Side-chain substitutions in a minibinder against a bacterial tyrosine phosphatase

An aspartate on a loop, with a pair of tyrosines just beyond it, marks this site on a protein-tyrosine-phosphatase from Gammaproteobacteria. Facing it is a helical minibinder of 88 residues. Every structure and every verdict on binding here comes from computation, not from experiment.

Target sequence: MPSGRPSVLFVCLGNICRSPTAEAVFRQKAKDAGLSCKIDSAGTHGYHIGKAPDKRSQEVGKARGYNFKGIQCRRVAKEDFTTFDYILAMDASNLDNLKAKAEEKYPDKTFTNMHLFLDFAESETKEVPDPYYGGRKGFELVLDLIEQASDGLIAHIRQQAR

Starting binder sequence: QKLTDEEKDRIMHFLMKVGESVARLARKEGISDSEELMEVFKKEAAKQGILKSERQKKAVLAVLNSGLKFDGDPEDLTDKALELIENQ

Folding the sequences together gives this model.
């Protein structure tokens, strides 16, 4: 293993609601589990580049003890496909975009590091819904799903290290 | 008449969602013609129906009907539309 440390990238559309929340949640849970990871988030689109996470996401996350300090929106870069061990999409649309981008930028490579984040959750729900147009219940649901998937991802990473 | 920053943010997020849907559809169906892509974009925008404000809907329609120039790429179409909204 090149770095000896797992690397995880969380991806959604705008990198303002879902993927920054996943970054904050996973960072705290990995720390609590004693798991050293490179952790980042990005968007499939760049409209919000440089912005902090959505205030509503921050409100519900901070209420549960998660820290969003230093998280700024960025767009998925070509280098991400070869840098991260896990590229975790919030929904199928994000995943299809990532796969198309990887094929475009690396037409002669096959990548196996792109997954739906909720594949790591024992959940009937396969996608983290976009909470942007909804109310607090939507942001709380997103947080619940992210916590569950984060716990599953940590277990998976530890199993892989054996 | 001038869009607030909040209205712009809501419209721009909407256009990003529509743009990602259009890109996905264009890949599946092999659509690369600029005129056809714009028609698909308009149909997807109408279909999603997320924006409830008539003011915001009109702003989206004005941008999409503005004679946008783009190079047959759904991402370029989306980026050009976002620029017009941001400059409102």
């Amino acid at each position: 293993m090149p770095s000896g440390r797992p690397s995880v990238l969380f991806v959604c559309l705008g990198n303002i609601c879902r993927s920054p929340t996943a970054e904050a949640v996973f960072r705290q849970k990995a720390k609590d589990a004693g798991l050293s990871c490179k952790i980042d988030s990005a968007g499939t689109h760049g409209y919000h580049i440089g912005k902090a996470p959505d205030k509503r996401s921050q409100e519900v996350g901070k209420a549960r003890g998660y820290n969003f300090k230093g998280i700024q929106c960025r767009r998925v870069a070509k280098e991400d496909f070869t840098t991260f061990d896990y590229i975790l999409a919030m929904d199928a649309s994000n995943l299809d975009n990532l796969k198309a981008k990887a094929e475009e930028k690396y037409p002669d490579k096959t990548f196996t590091n792109m997954h739906l984040f909720l594949d790591f959750a024992e959940s009937e729900t396969k996608e983290v819904p976009d909470p942007y147009y909804g109310g607090r219940k939507g942001f709380e649901l997103v947080l619940d799903l992210i916590e569950q998937a984060s716990d599953g991802l940590i277990a998976h990473i530890r199993q892989q290290a054996r | 008449q001038k869009l607030t920053d909040e209205e712009k943010d809501r419209i721009m997020h909407f256009l990003m969602k529509v743009g990602e849907s259009v890109a996905r559809l264009a890949r599946k169906e092999g659509i690369s013609d600029s005129e056809e892509l714009m028609e698909v974009f308009k149909k997807e925008a109408a279909k999603q129906g997320i924006l409830k404000s008539e003011r915001q809907k009109k702003a989206v329609l004005a941008v999409l009907n503005s004679g946008l120039k783009f190079d047959g790429d759904p991402e370029d179409l989306t980026d050009k539309a976002l620029e017009l909204i941001e400059n409102q």

The binder's first helix supplies most of the starting contacts, running from the target's Asp130, Tyr132 and Tyr133, across its Leu13, to a polar patch around its Ser93. The binder's fourth helix lies against target His45 and Tyr47. Each candidate is made from, and compared with, the parent sequence, meaning the best design up to that point.

1. What does H13Y+E20K do in the first helix? The modelled interface deteriorates sharply, and the parent sequence stays. In the parent, binder His13 hydrogen-bonds to target Asp130, and binder Glu20 to target Thr44, Ser93 and Asn94. The candidate cannot be placed reliably on the target, so there are no new contacts to read, and this pair alone cannot show which substitution is responsible.

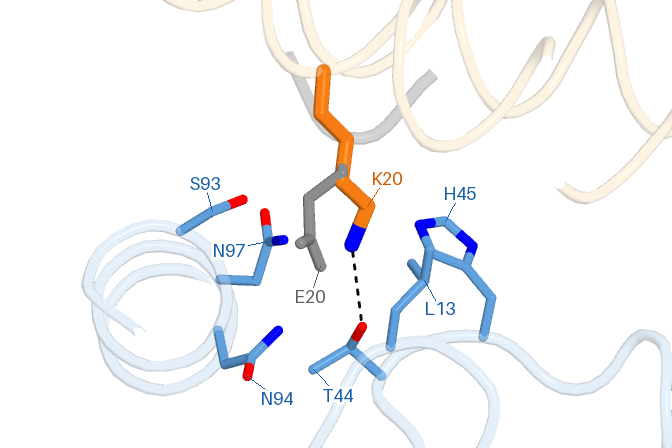
E20K is shown near target Thr44, Ser93 and Asn94, with the old side chain in gray, the new one in orange and the target's residues in blue. Each close-up shows one of several predicted models, with close polar atoms joined by dashes; the text goes by what most predictions agree on, which may be fewer bonds.

2. How does M12W fare on the same helix? It causes a large deterioration in the modelled interface and is dropped. Binder Met12 rests against target Tyr47, while tryptophan also reaches target Leu13 and His45. However, binder Lys17 and Glu20 lose touch with target Leu13, and binder Asp9 loses a backbone hydrogen bond with target Tyr132. Although other contacts form, the bulky ring may push the helix out of a better position.

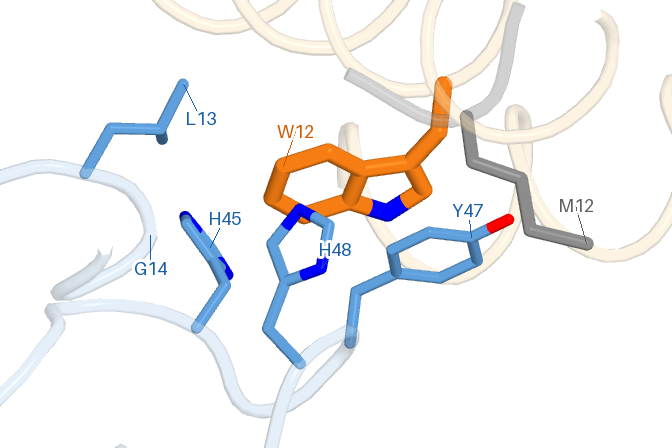
M12W is shown with target Leu13, His45, Tyr47 and His48.

3. What happens when E20L+D79A removes two of the binder's acids? The modelled interface deteriorates, so neither substitution is kept. Binder Leu20 lies against target Leu13 and His45 but cannot make glutamate's hydrogen bonds. On the fourth helix, binder Ala79 gives up the aspartate's hydrogen bond to target His45 and finds no lasting partner. Lost polar contacts are a plausible cause, though the cost cannot be divided between the positions.

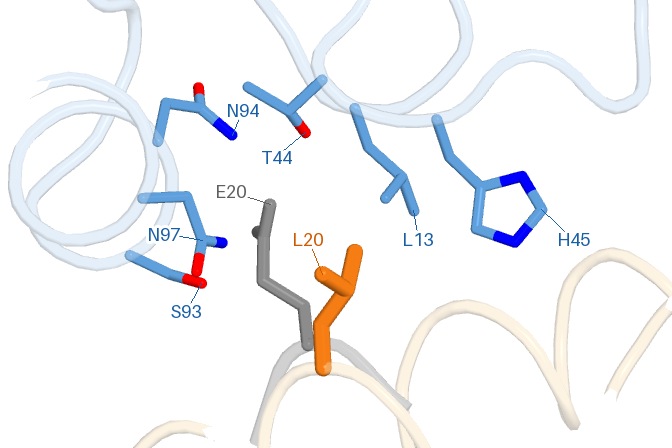
E20L appears beside target Leu13, His45, Ser93 and Asn94.

4. What comes of placing lysines in the first helix and a loop with R24K+I50K? Here the modelled interface deteriorates, and the parent sequence stands. Binder Lys24 keeps the salt bridge to target Asp96 but lacks arginine's close fit against that residue and target Ser93. Binder Lys50 touches target Tyr133 as isoleucine does. Binder Glu20 also loses its hydrogen bonds to target Ser93 and Asn94, so the pair may unsettle the polar patch.

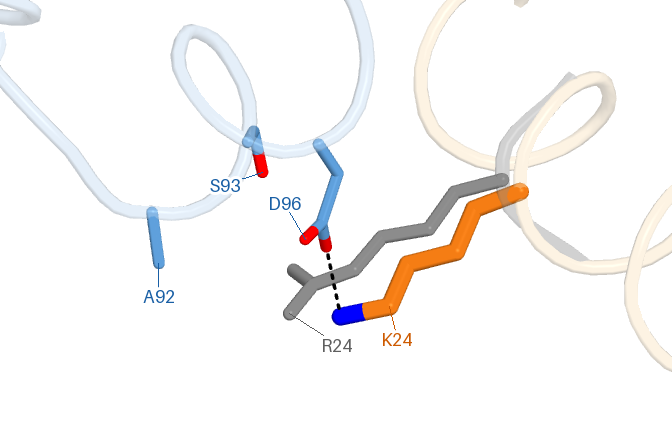
R24K is drawn with target Ala92, Ser93 and Asp96.

5. How does the first helix respond to M12F+K17R? The modelled interface is about level with that of the parent sequence, which is retained. Binder Phe12 leans on target Tyr47 as methionine does, and binder Arg17 repeats lysine's contact with target Leu13 and salt bridge to target Asp130. Similar chemistry seems to do similar work. Binder Asp79 loses its hydrogen bond to target His45 without an evident net cost.

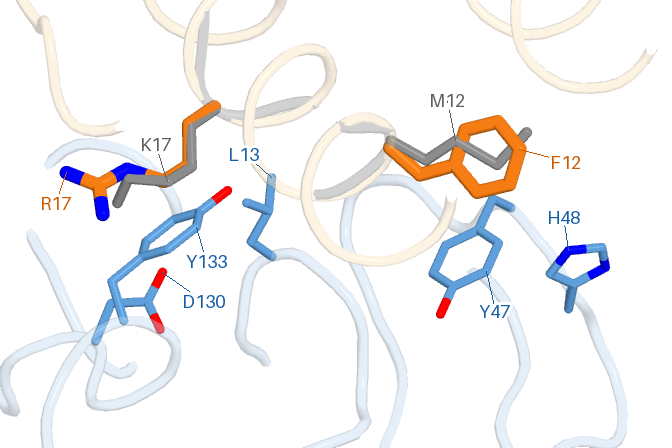
M12F+K17R is shown among target Leu13, Tyr47 and Asp130.

6. What if E20Q turns the binder's acid into an amide? The modelled interface holds steady, and the substitution is not adopted. Binder Gln20 still touches target Leu13 and Ser93 and hydrogen-bonds to target Thr44 and Asn94. The hydrogen bond to target Ser93 goes, but so does the negative charge close to target Asp91. This suggests that hydrogen bonding matters more here than the charge itself.

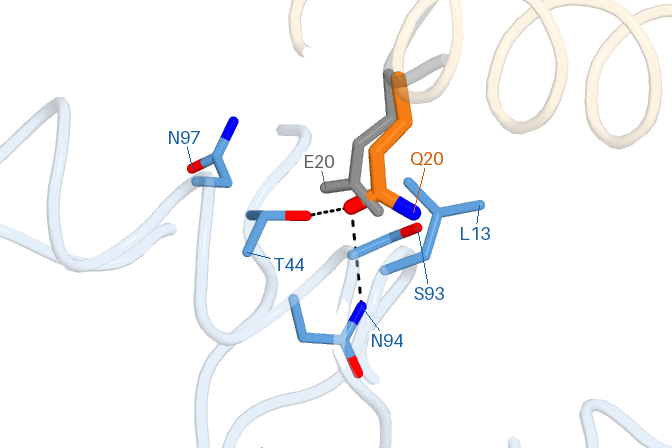
E20Q is seen with target Thr44, Ser93 and Asn94.

7. What do the two tyrosines of K17Y+I50Y bring? They leave the modelled interface much as it is and are not carried forward. Binder Tyr17 stays against target Leu13 but forfeits the salt bridge to target Asp130, while binder Tyr50 keeps the loop's contact with target Tyr133. Neighbouring contacts shift in both directions. The salt bridge appears dispensable, at least in this combination.

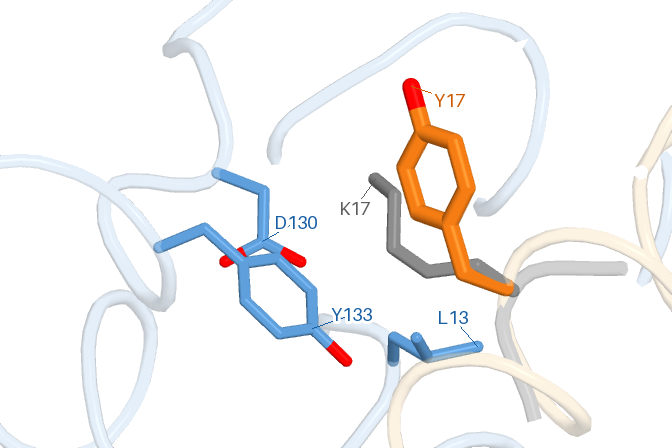
K17Y is drawn beside target Leu13, Asp130 and Tyr133.

8. What does H13Y do by itself? The modelled interface improves, and this candidate becomes the parent sequence. Like histidine, binder Tyr13 hydrogen-bonds to target Asp130 and sits against target Tyr132 and Tyr133, but it also reaches target Leu13, Ile16 and His48. The longer aromatic side chain probably fills the space between these loops more fully while still offering the aspartate a donor. The result also points to E20K as the likely trouble in the first candidate.

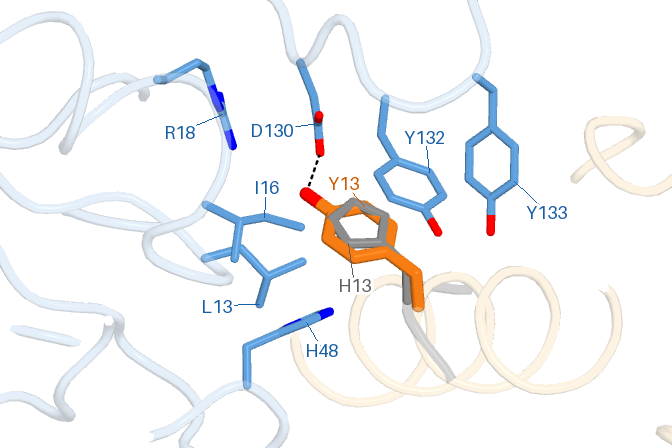
H13Y is shown amid target Leu13, Ile16, His48, Asp130, Tyr132 and Tyr133.

9. How does exchanging hydrophobic side chains with F14I+M16F work out? The modelled interface deteriorates severely, and both substitutions are discarded. In the parent's first helix, Phe14 makes a backbone hydrogen bond with target Tyr133, and binder Met16 nestles among target Leu13, His45, Tyr47 and His48. No dependable bound arrangement emerges for the candidate. A rigid ring may not fit where flexible methionine does, but F14I could also contribute.

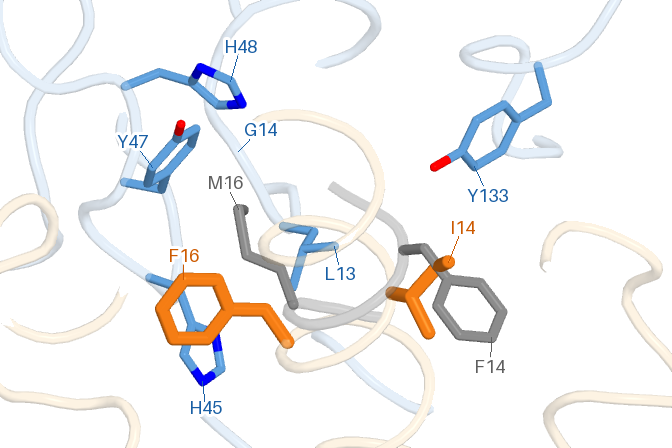
F14I+M16F appears with target Leu13, His45, Tyr47, His48 and Tyr133.

10. What is the effect of E75V on the fourth helix? The modelled interface deteriorates, so glutamate stays. Binder Glu75 forms salt bridges with target Arg75 and Lys101, whereas valine offers only a backbone hydrogen bond with target His45. Binder Asp79 loses its own bond to that histidine. New hydrogen bonds from the first helix to target Asn97 apparently do not make up for leaving the basic patch without its acid.

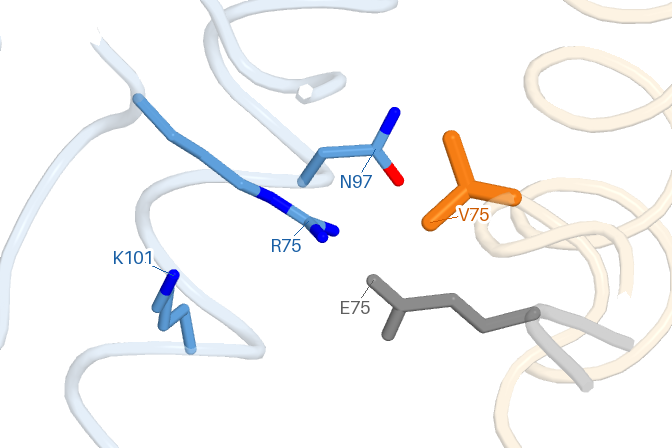
E75V is shown near target Arg75, Asn97 and Lys101.

11. What follows when D9N+Y13E moves an acid along the first helix? A steep deterioration of the modelled interface follows, and the parent sequence is kept. Binder Asp9 only grazes target Tyr132 in the parent, while binder Tyr13 is surrounded by target residues. The candidate's position on the target is too uncertain to interpret. Losing the ring and putting an acid near target Asp130 is a likely cause, although the pair does not isolate it.

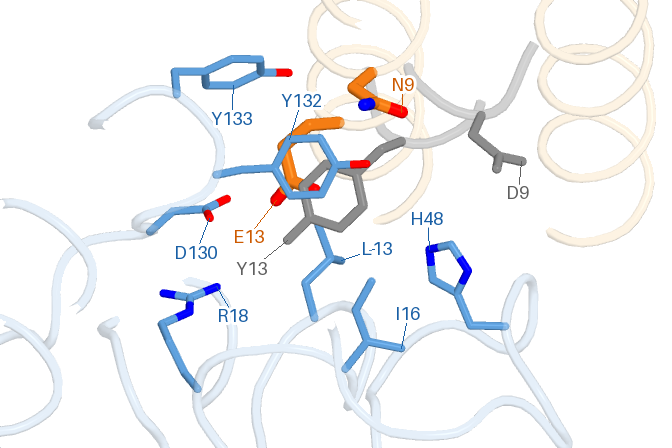
D9N+Y13E is drawn with target His48, Asp130, Tyr132 and Tyr133.

12. How does R10I play out near the start of that helix? The modelled interface is essentially unchanged, and arginine remains in the parent sequence. Binder Ile10 preserves the backbone hydrogen bond with target Tyr133 but no longer lies against that residue as arginine does. The side-chain contact seems to contribute little.

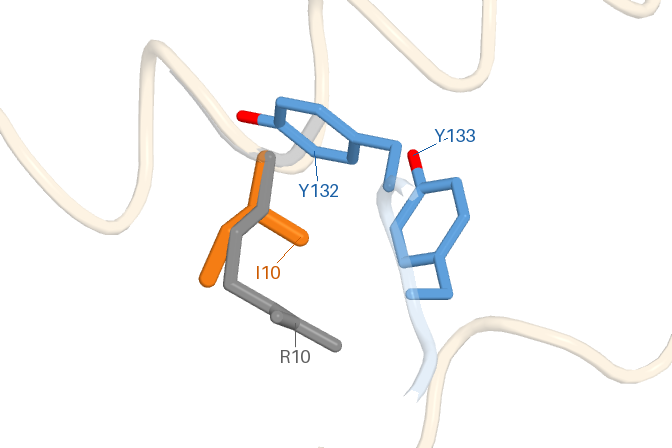
R10I is seen beside target Tyr132 and Tyr133.

13. What if M12R+K17M relocates a positive charge on the binder? The modelled interface deteriorates, and the pair is set aside. Binder Arg12 keeps contact with target Tyr47 and adds a hydrogen bond to it. Binder Met17 touches target Leu13 and Tyr133 but has no salt bridge to target Asp130. Since the seventh candidate tolerates losing that bridge, other shifts may matter: binder Glu20 loses hydrogen bonds to target Thr44 and Ser93, and binder Arg10 comes close to the like-charged target Arg56.

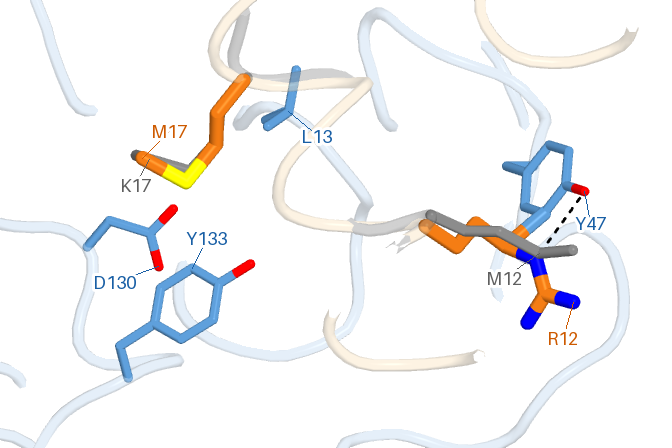
M12R+K17M is shown with target Leu13, Tyr47, Asp130 and Tyr133.

14. What does Y13Q, an amide in place of a ring, produce? The modelled interface deteriorates greatly, and tyrosine is retained. Binder Gln13 still touches target Tyr132 and Tyr133, but it hydrogen-bonds to target His48 instead of Asp130 and no longer contacts target Leu13 or Ile16. Polarity alone seems insufficient, since both histidine and tyrosine combine a ring with a bond to the aspartate.

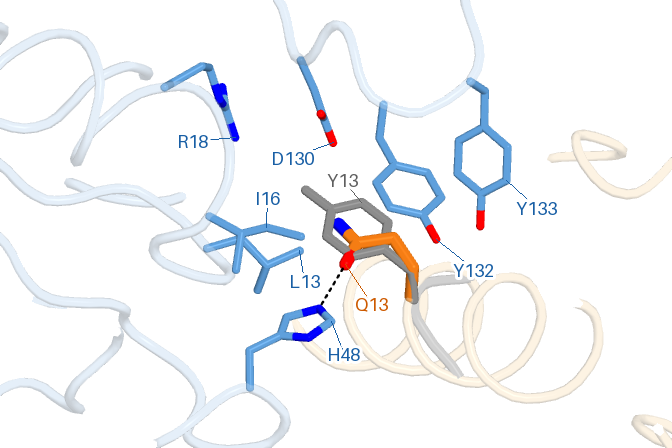
Y13Q appears among target Leu13, Ile16, His48, Asp130 and Tyr132.

15. How does the charge reversal E20R turn out? The modelled interface deteriorates by a wide margin, leaving the parent sequence in place. Binder Glu20 hydrogen-bonds to target Thr44, Ser93 and Asn94, whereas the arginine candidate yields no trustworthy placement. A positive charge might seem suited to nearby target Asp91, yet both candidates with a basic residue here fare badly. Perhaps these long side chains cannot fit the geometry that glutamate and glutamine satisfy.

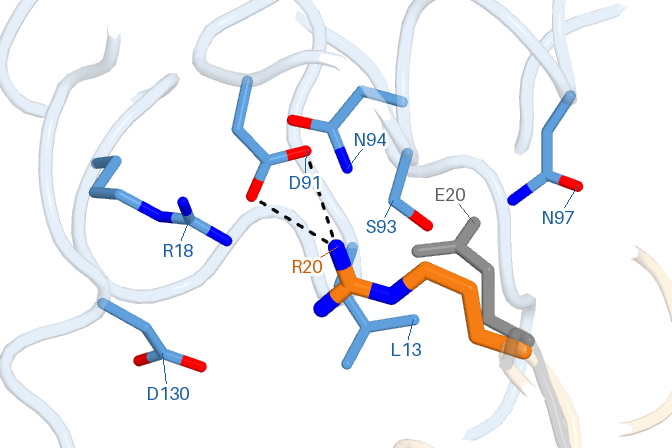
E20R is drawn with target Arg18, Asp91, Ser93 and Asn94.

16. What does M12V+L82I do across the first and fourth helices? The modelled interface improves, and both substitutions enter the parent sequence. Binder Val12 and Ile82 each rest against target Tyr47, as their predecessors do, and binder Glu86 now joins them. The branched side chains may let the two helices settle more snugly around the ring, but the contacts explain little, and neither substitution can be credited alone.

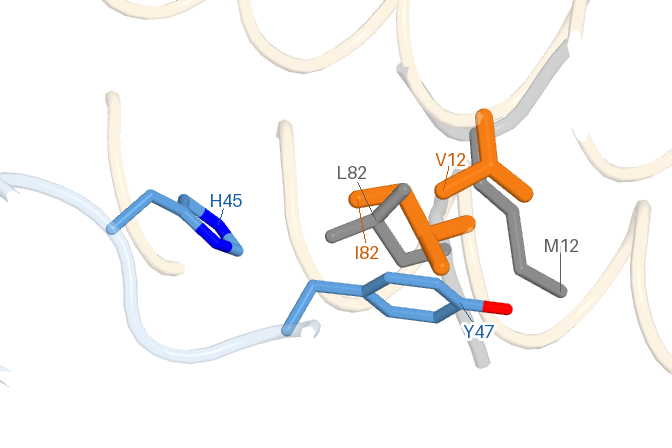
M12V+L82I is shown beside target His45 and Tyr47.

The best design overall carries M12V+H13Y+L82I. Its modelled interface is greatly improved over the start and is predicted with confidence.

Final binder sequence: QKLTDEEKDRIVYFLMKVGESVARLARKEGISDSEELMEVFKKEAAKQGILKSERQKKAVLAVLNSGLKFDGDPEDLTDKAIELIENQ

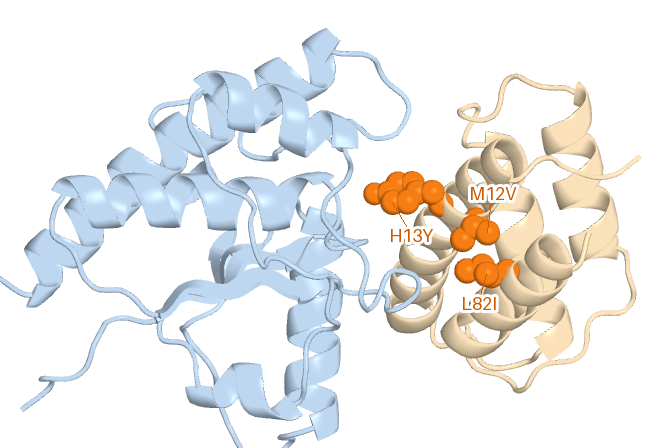
The whole final complex shows the target in pale blue and the binder in pale orange, with the side chains of M12V+H13Y+L82I as orange spheres.

For this target, the predictions favor an aromatic hydrogen-bond donor at binder position 13, with tyrosine the best of those tried, reaching target Asp130 and filling the space beside target Leu13, Tyr132 and Tyr133. At binder position 20 they favor glutamate or glutamine, bonding to target Thr44 and Asn94, and at binder position 75 an acid facing target Arg75. Around target Tyr47, they favor the compact hydrophobic pair of binder Val12 and Ile82. Binder Met16 and Arg24 look worth keeping, though the evidence comes only from paired substitutions, while binder positions 10, 17 and 50 accept some variation.

The predictions disfavor basic side chains at binder position 20, glutamine at 13, tryptophan at 12 and valine at 75. Leucine at 20 and glutamate at 13 also look unpromising, although each is tried only as part of a pair.